The target was a histidine triad domain protein from Amygdalobacter, possibly a single domain of it: MQVDDCLFCKMARNEIAVDKVYENDELFVINDIHPKAEVHQLIIFKEHYVNFMDPAISTQAGLQGLQALVNALPVLVEKDNLAKRGFRLVQNNGENAGQSVMHIHFHFLSDPKYRDQL

The starting design was a minibinder of 64 residues: SLSEEELEQKRIKEALAFYEKNDSEEGLRYILSLKKGEKTIDFKNMSPKERLALYLEVLKDVKF

Here is the predicted structure of the unmutated complex.
Amino acid sequence: MQVDDCLFCKMARNEIAVDKVYENDELFVINDIHPKAEVHQLIIFKEHYVNFMDPAISTQAGLQGLQALVNALPVLVEKDNLAKRGFRLVQNNGENAGQSVMHIHFHFLSDPKYRDQL
Amino acid sequence: SLSEEELEQKRIKEALAFYEKNDSEEGLRYILSLKKGEKTIDFKNMSPKERLALYLEVLKDVKF
Repeated sequence: MQVDDCLFCKMARNEIAVDKVYENDELFVINDIHPKAEVHQLIIFKEHYVNFMDPAISTQAGLQGLQALVNALPVLVEKDNLAKRGFRLVQNNGENAGQSVMHIHFHFLSDPKYRDQL
Repeated sequence: SLSEEELEQKRIKEALAFYEKNDSEEGLRYILSLKKGEKTIDFKNMSPKERLALYLEVLKDVKF
């Protein structure tokens, strides 16, 4: 389900144009407009779930999105040659935890500085 | 690791790319929705220079 006022829904419908560096039937990936790391991408579900507290995420449709996320990670790792360095996957749930767009998305991050940092 | 200046240059590049793809009424409406306060603006009454300045001003503080 998509929402008319949601930025990421508009991107999924191509109403807001973005460079999608990866895309499949369930999700798309863009560069974060405010990168905080050498690699900072957003993995965005095409279906609108607010975050992991959305009851719809545990349905068959939501689980297909999660499977697509898992399948996309090796592709993103290979694309930026991250097998040795590794990456972090951060998903924020709620405004006070850092979620600014209320449409489920995952920060895909890689930076040498993360070695000793949580 | 990128320095803060290098990250800032990367941010500016992404903001310009966003502006170039979305210099339209839909894009302008989105940009104005991120800016607190006045949200009424007429796309046809803004010059390209004015629109670019607005996109850069708003997008420098955006977080996803």

The site ran along two target loops, Glu15 to Asp19 and Asp32 to Glu38, and took in a hydrophobic patch around Leu7, Phe8 and Leu42. The binder met it with three helices and both ends of its chain. Every structure and outcome here was computed, and none was checked by experiment.

The first design put N22V on the binder, and predicted affinity decreased relative to the running best, still the starting sequence. Asn22, in the first helix, had rested against the target's Ala17 and hydrogen-bonded to its backbone. Valine has no polar side chain to offer, which may explain why the complex could no longer be placed reliably.

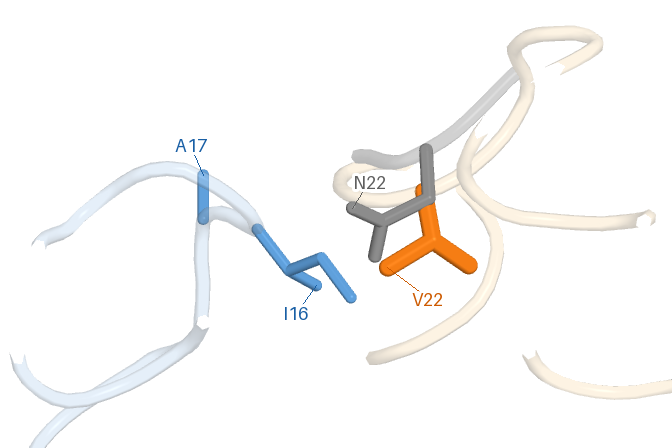
N22V beside the target's Ile16 and Ala17, with the old side chain gray, the new one orange and target residues blue. Throughout, dashed lines are the polar contacts of just the one model drawn; the description keeps to bonds found in a majority of the models.

Next came Y30L, and predicted affinity worsened. Tyr30, in the binder's second helix, had leaned on the target's Leu7. With leucine, the pose became uncertain. Perhaps a shorter side chain could not stand in for the broad ring.

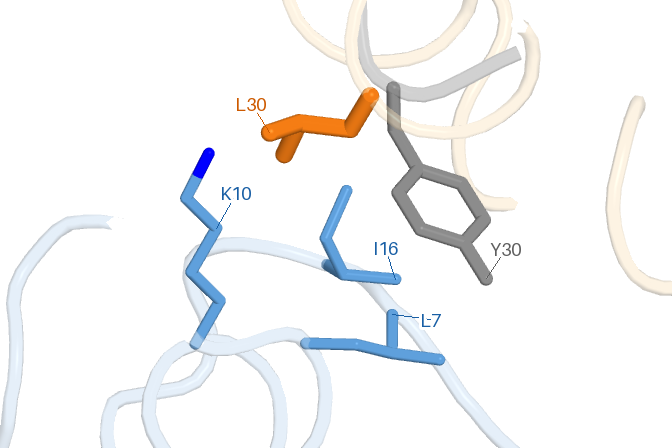
Y30L laid onto the earlier design's pose, with the target's Leu7, Lys10 and Ile16.

E14P was likely a setback for predicted binding. The binder's Glu14 had lain against the target's Ile33, and the variant found no dependable pose. Proline lacks a backbone NH, so it probably disturbed the first helix, which carried much of the interface.

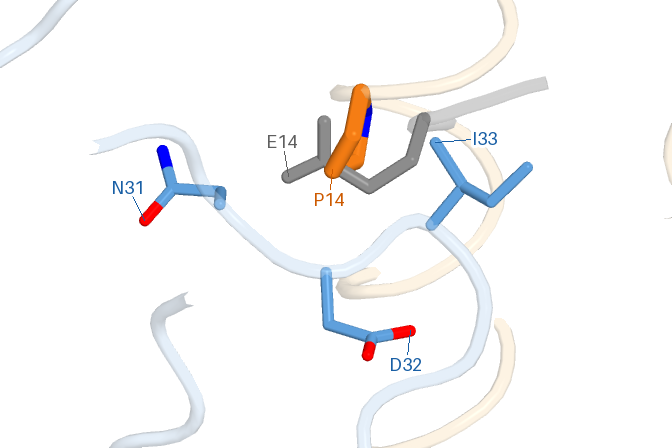
E14P near the target's Asn31, Asp32 and Ile33.

The E14N variant's affinity was estimated to be higher than that of the running best. Asparagine kept the contact with the target's Ile33 and added a hydrogen bond to the backbone of Asp32, while the binder's Ser1 gained one to the backbone of the target's Lys113. A neutral side chain plausibly suited the neighborhood of an aspartate better than a negative one. E14N was carried forward.

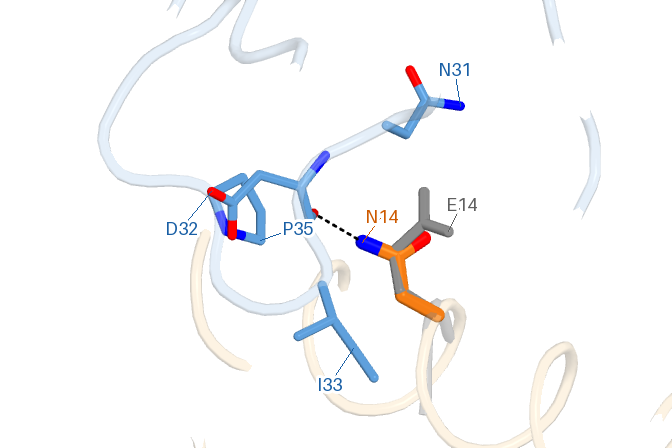
E14N with the target's Asn31, Asp32, Ile33 and Pro35.

The binder was then altered by N22S, and its predicted grip loosened sharply. The hold on the target's Ala17 gave way to an uncertain pose. Serine can hydrogen-bond, so polarity alone seemed insufficient; the reach and shape of asparagine's amide probably mattered.

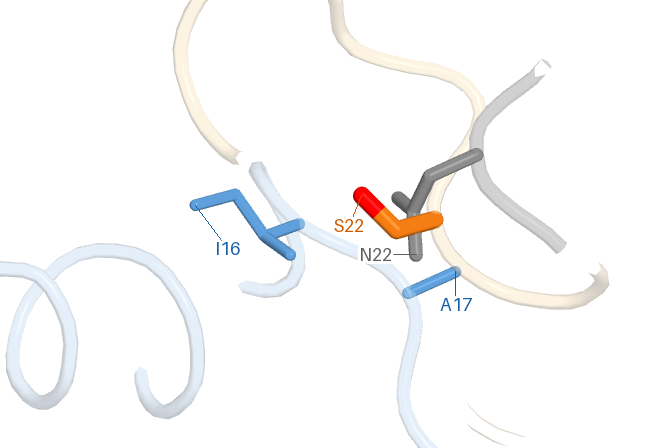
N22S beside the target's Ile16 and Ala17.

With K60T on the binder, predicted affinity fell below the running best. Lys60, in the third helix, had made a backbone hydrogen bond with the target's His34, which threonine only grazed. The two bonds gained with E14N also disappeared, despite new contacts elsewhere. Threonine's branched side chain is a poor helix former and may have shifted the backbone.

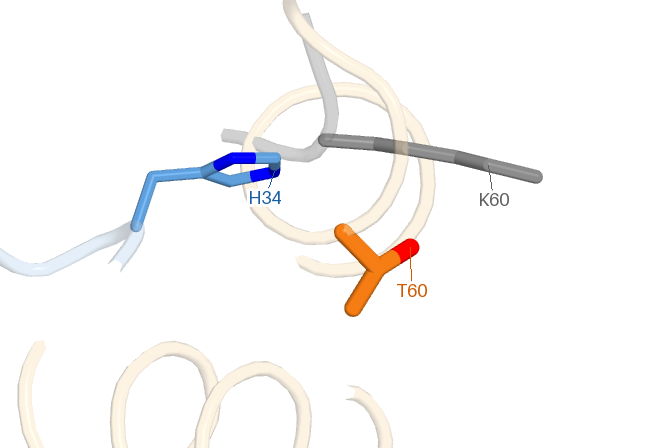
K60T near the target's His34.

Then came K10E, and predicted affinity worsened. The binder's Lys10 had lain against the target's Pro35, whereas glutamate merely brushed Pro35 and Ile33. Ser1 lost its bond to the target's Lys113, though Phe64 gained contacts. A negative charge may have been unwelcome so near the target's Glu38.

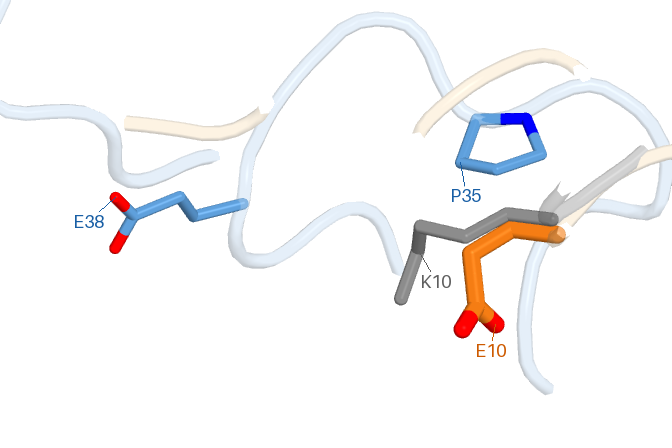
K10E with the target's Pro35 and Glu38.

N22I was predicted to be a large setback. Once more, losing the asparagine that bonded to the target's Ala17 left no trustworthy pose. A larger hydrophobic side chain apparently could not replace the amide either.

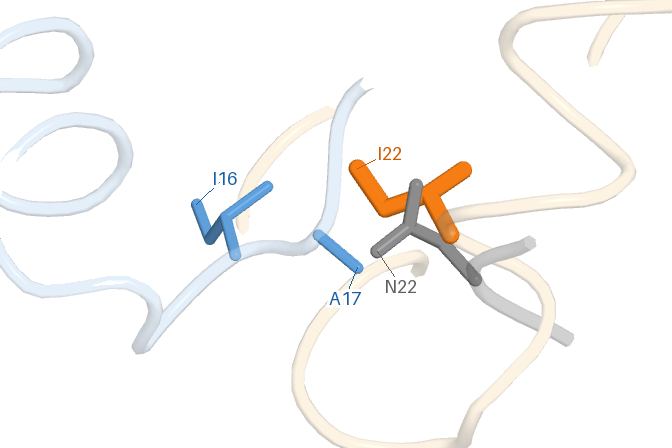
N22I beside the target's Ile16 and Ala17.

The L52A variant's affinity was estimated to be close to that of the running best. Neither residue at this third-helix position kept steady contact with the target, which fit the outcome. The binder's Phe64 picked up contacts with the target's Val101 and His105, to no clear benefit, and Leu52 stayed.

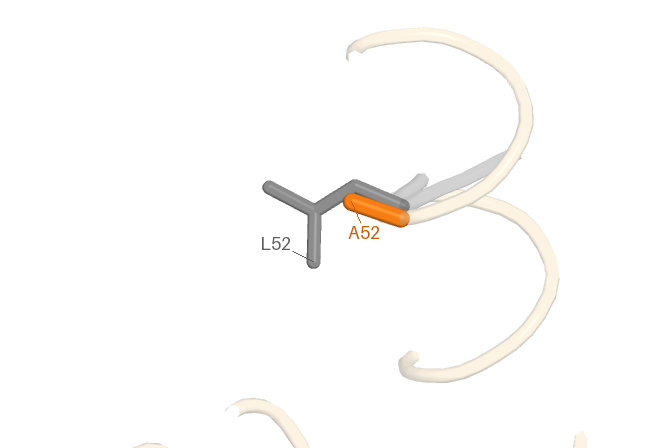
L52A, with no target residue close enough to draw.

R11K altered the binder's first helix, and the predicted grip loosened. Arginine and lysine both rested on the target's His34. Elsewhere, Ser1 lost its bond to the target's Lys113 and Phe18 gained a contact with the target's Val18. These shifts offered no clear explanation.

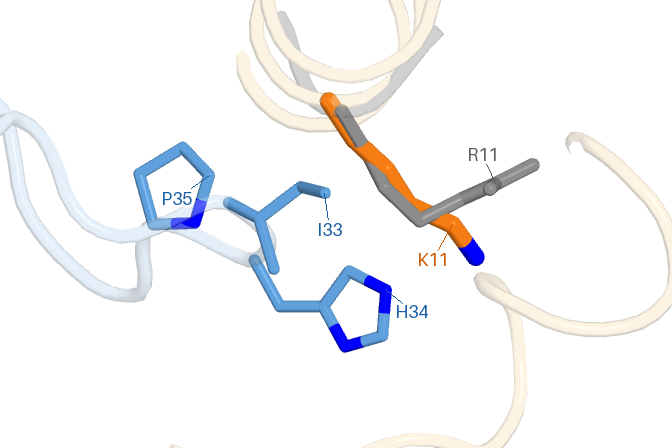
R11K with the target's Ile33, His34 and Pro35.

With R29K on the binder, predicted affinity increased relative to the running best. Neither side chain touched the target steadily from this spot in the second helix. The binder's Glu26 gained a salt bridge with the target's Lys10, and Phe64 a backbone hydrogen bond with His105, while Ser1 lost its bond to Lys113. Any benefit was presumably indirect. R29K joined E14N in the running best.

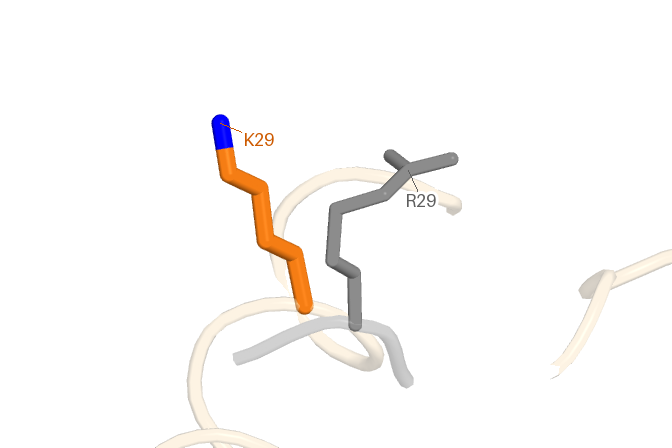
R29K, with no target residue close enough to draw.

Next came F64W, and predicted affinity improved greatly. The binder's terminal phenylalanine had nestled among the target's Leu7, Phe8, Ile33 and Leu42. Tryptophan kept those contacts and the backbone bond to His105, and also reached Met11 and Ile30. Its larger ring seemed to fill the hydrophobic pocket more completely, outweighing hydrogen bonds lost at the target's Ile33 and His34. F64W was carried forward.

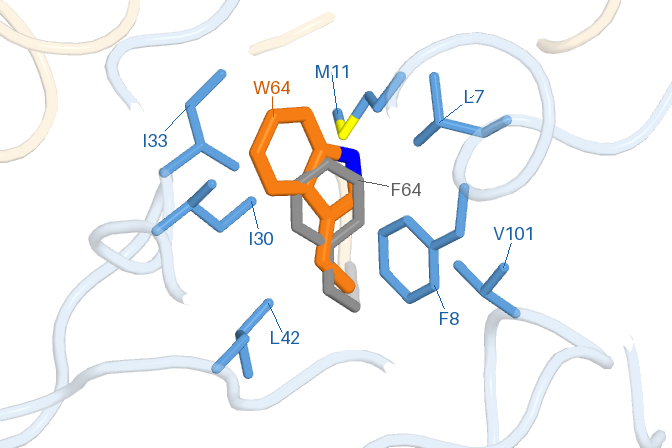
F64W among the target's Leu7, Phe8, Met11, Ile30, Ile33, Leu42 and Val101.

L7E was likely a wash for predicted binding. The binder's Leu7, in the first helix, had lain against the target's Lys36, and glutamate formed a salt bridge with it instead. Exposed charge pairs compete with water, which may be why the exchange brought no clear gain. Leucine stayed.

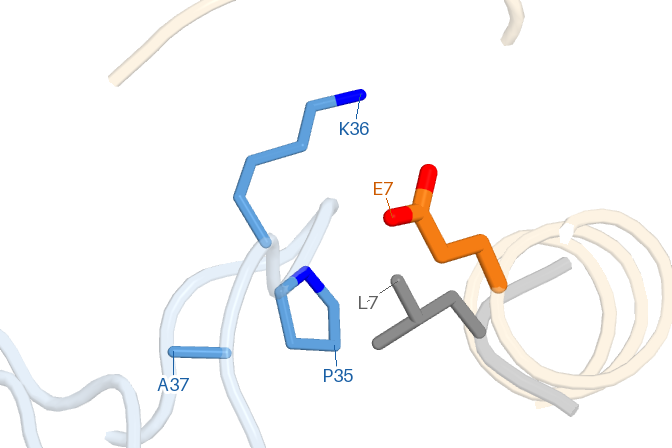
L7E with the target's Pro35, Lys36 and Ala37.

The K29D variant's affinity was estimated to be close to that of the running best. There, the binder's Lys29 sat near the like-charged Lys10 of the target. Aspartate removed that pairing but made no steady contact, and the binder's Glu26 lost its packing against the same lysine. Charge here seemed to matter little, and Lys29 stayed.

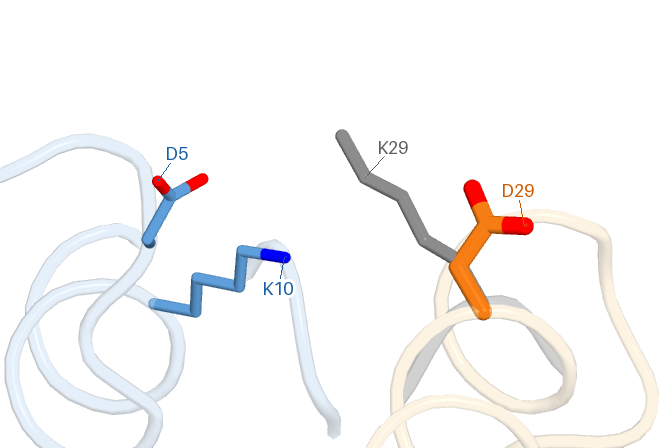
K29D near the target's Asp5 and Lys10.

The binder was altered by R11K again, now alongside Lys29 and Trp64, and its predicted grip stayed about as it was. Lysine again preserved the contact with the target's His34. Other binder residues gained hydrogen bonds to the target's Ile33 and His34, while Phe18 and Glu26 lost some packing. The earlier penalty thus seemed to depend on the surrounding design. Arg11 stayed.

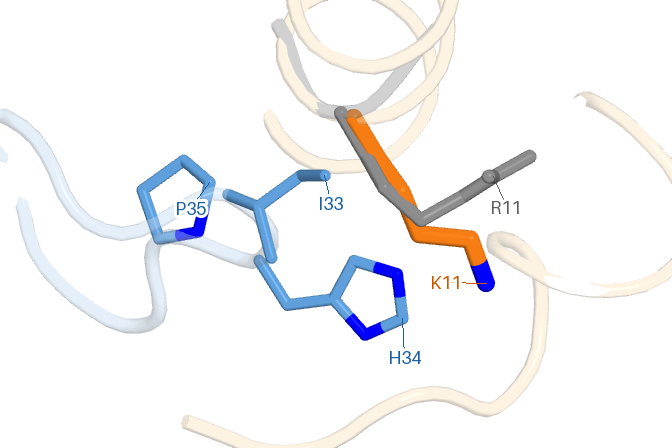
R11K in the Trp64 design, with the target's Ile33, His34 and Pro35.

With N14Y on the binder, predicted affinity roughly matched the running best. Tyrosine gave up the hydrogen bond to the target's Asp32 but spread across Asn31, Ile33 and Pro35. Broader packing may have repaid the lost bond, suggesting more than one way for a neutral side chain to fit here. Asn14 stayed.

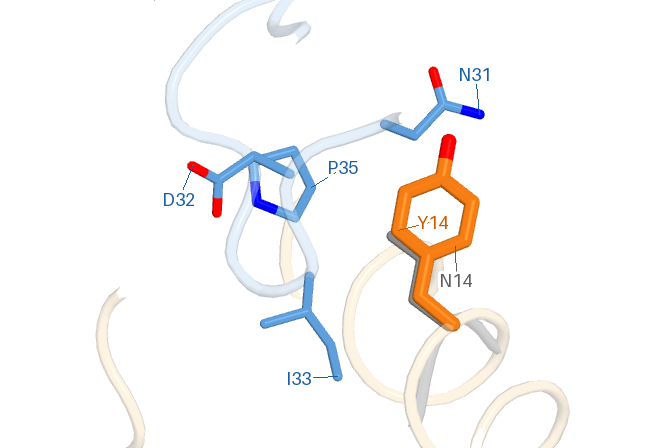
N14Y with the target's Asn31, Asp32, Ile33 and Pro35.

Then came F18R, and predicted affinity worsened sharply. Phe18, in the binder's first helix, had bridged the target's Ile16 and Ile33. With arginine, no reliable pose emerged, probably because a charged group was costly to bury between two hydrophobic side chains.

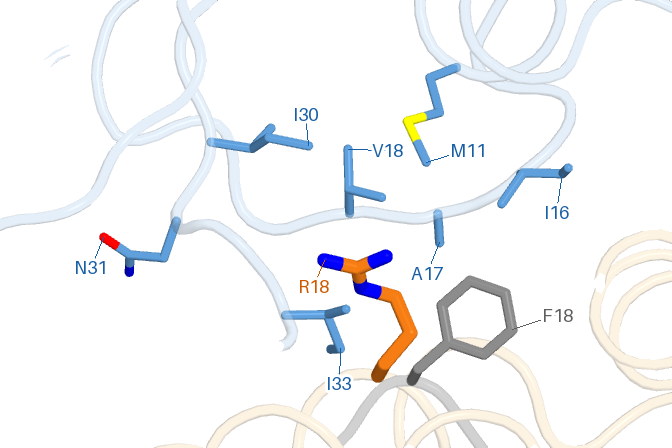
F18R amid the target's Met11, Ile16, Ala17, Val18, Ile30, Asn31 and Ile33.

The best design overall carried E14N, R29K and F64W. It had a confidently modelled interface and was predicted to bind far better than the start.

Its sequence was: SLSEEELEQKRIKNALAFYEKNDSEEGLKYILSLKKGEKTIDFKNMSPKERLALYLEVLKDVKW

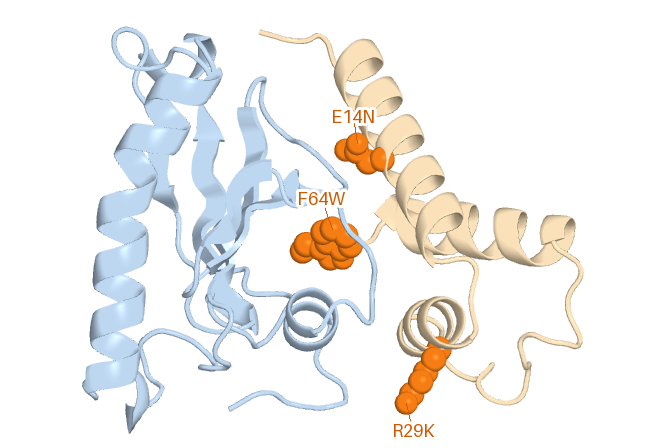
The final complex, with the target pale blue, the binder pale orange and the side chains that differ from the start as orange spheres.

So what did this target want from a binder? Above all, the predictions favored a large aromatic at binder position 64, with tryptophan filling the pocket around the target's Phe8, Met11, Ile30 and Leu42. They favored keeping Phe18 across the target's two isoleucines, Tyr30 against its Leu7, and Asn22 bonded to the backbone of its Ala17. At binder position 14 they preferred a neutral residue, either asparagine for a hydrogen bond or tyrosine for packing. They also favored the binder's lysines at 10 and 60 over the replacements tried.

Binder positions 7 and 52 tolerated the changes made, as did 11 and 29 once Trp64 was present. The choices the predictions argued against were proline at 14, arginine at 18, glutamate at 10, leucine at 30, threonine at 60, and valine, serine or isoleucine in place of Asn22.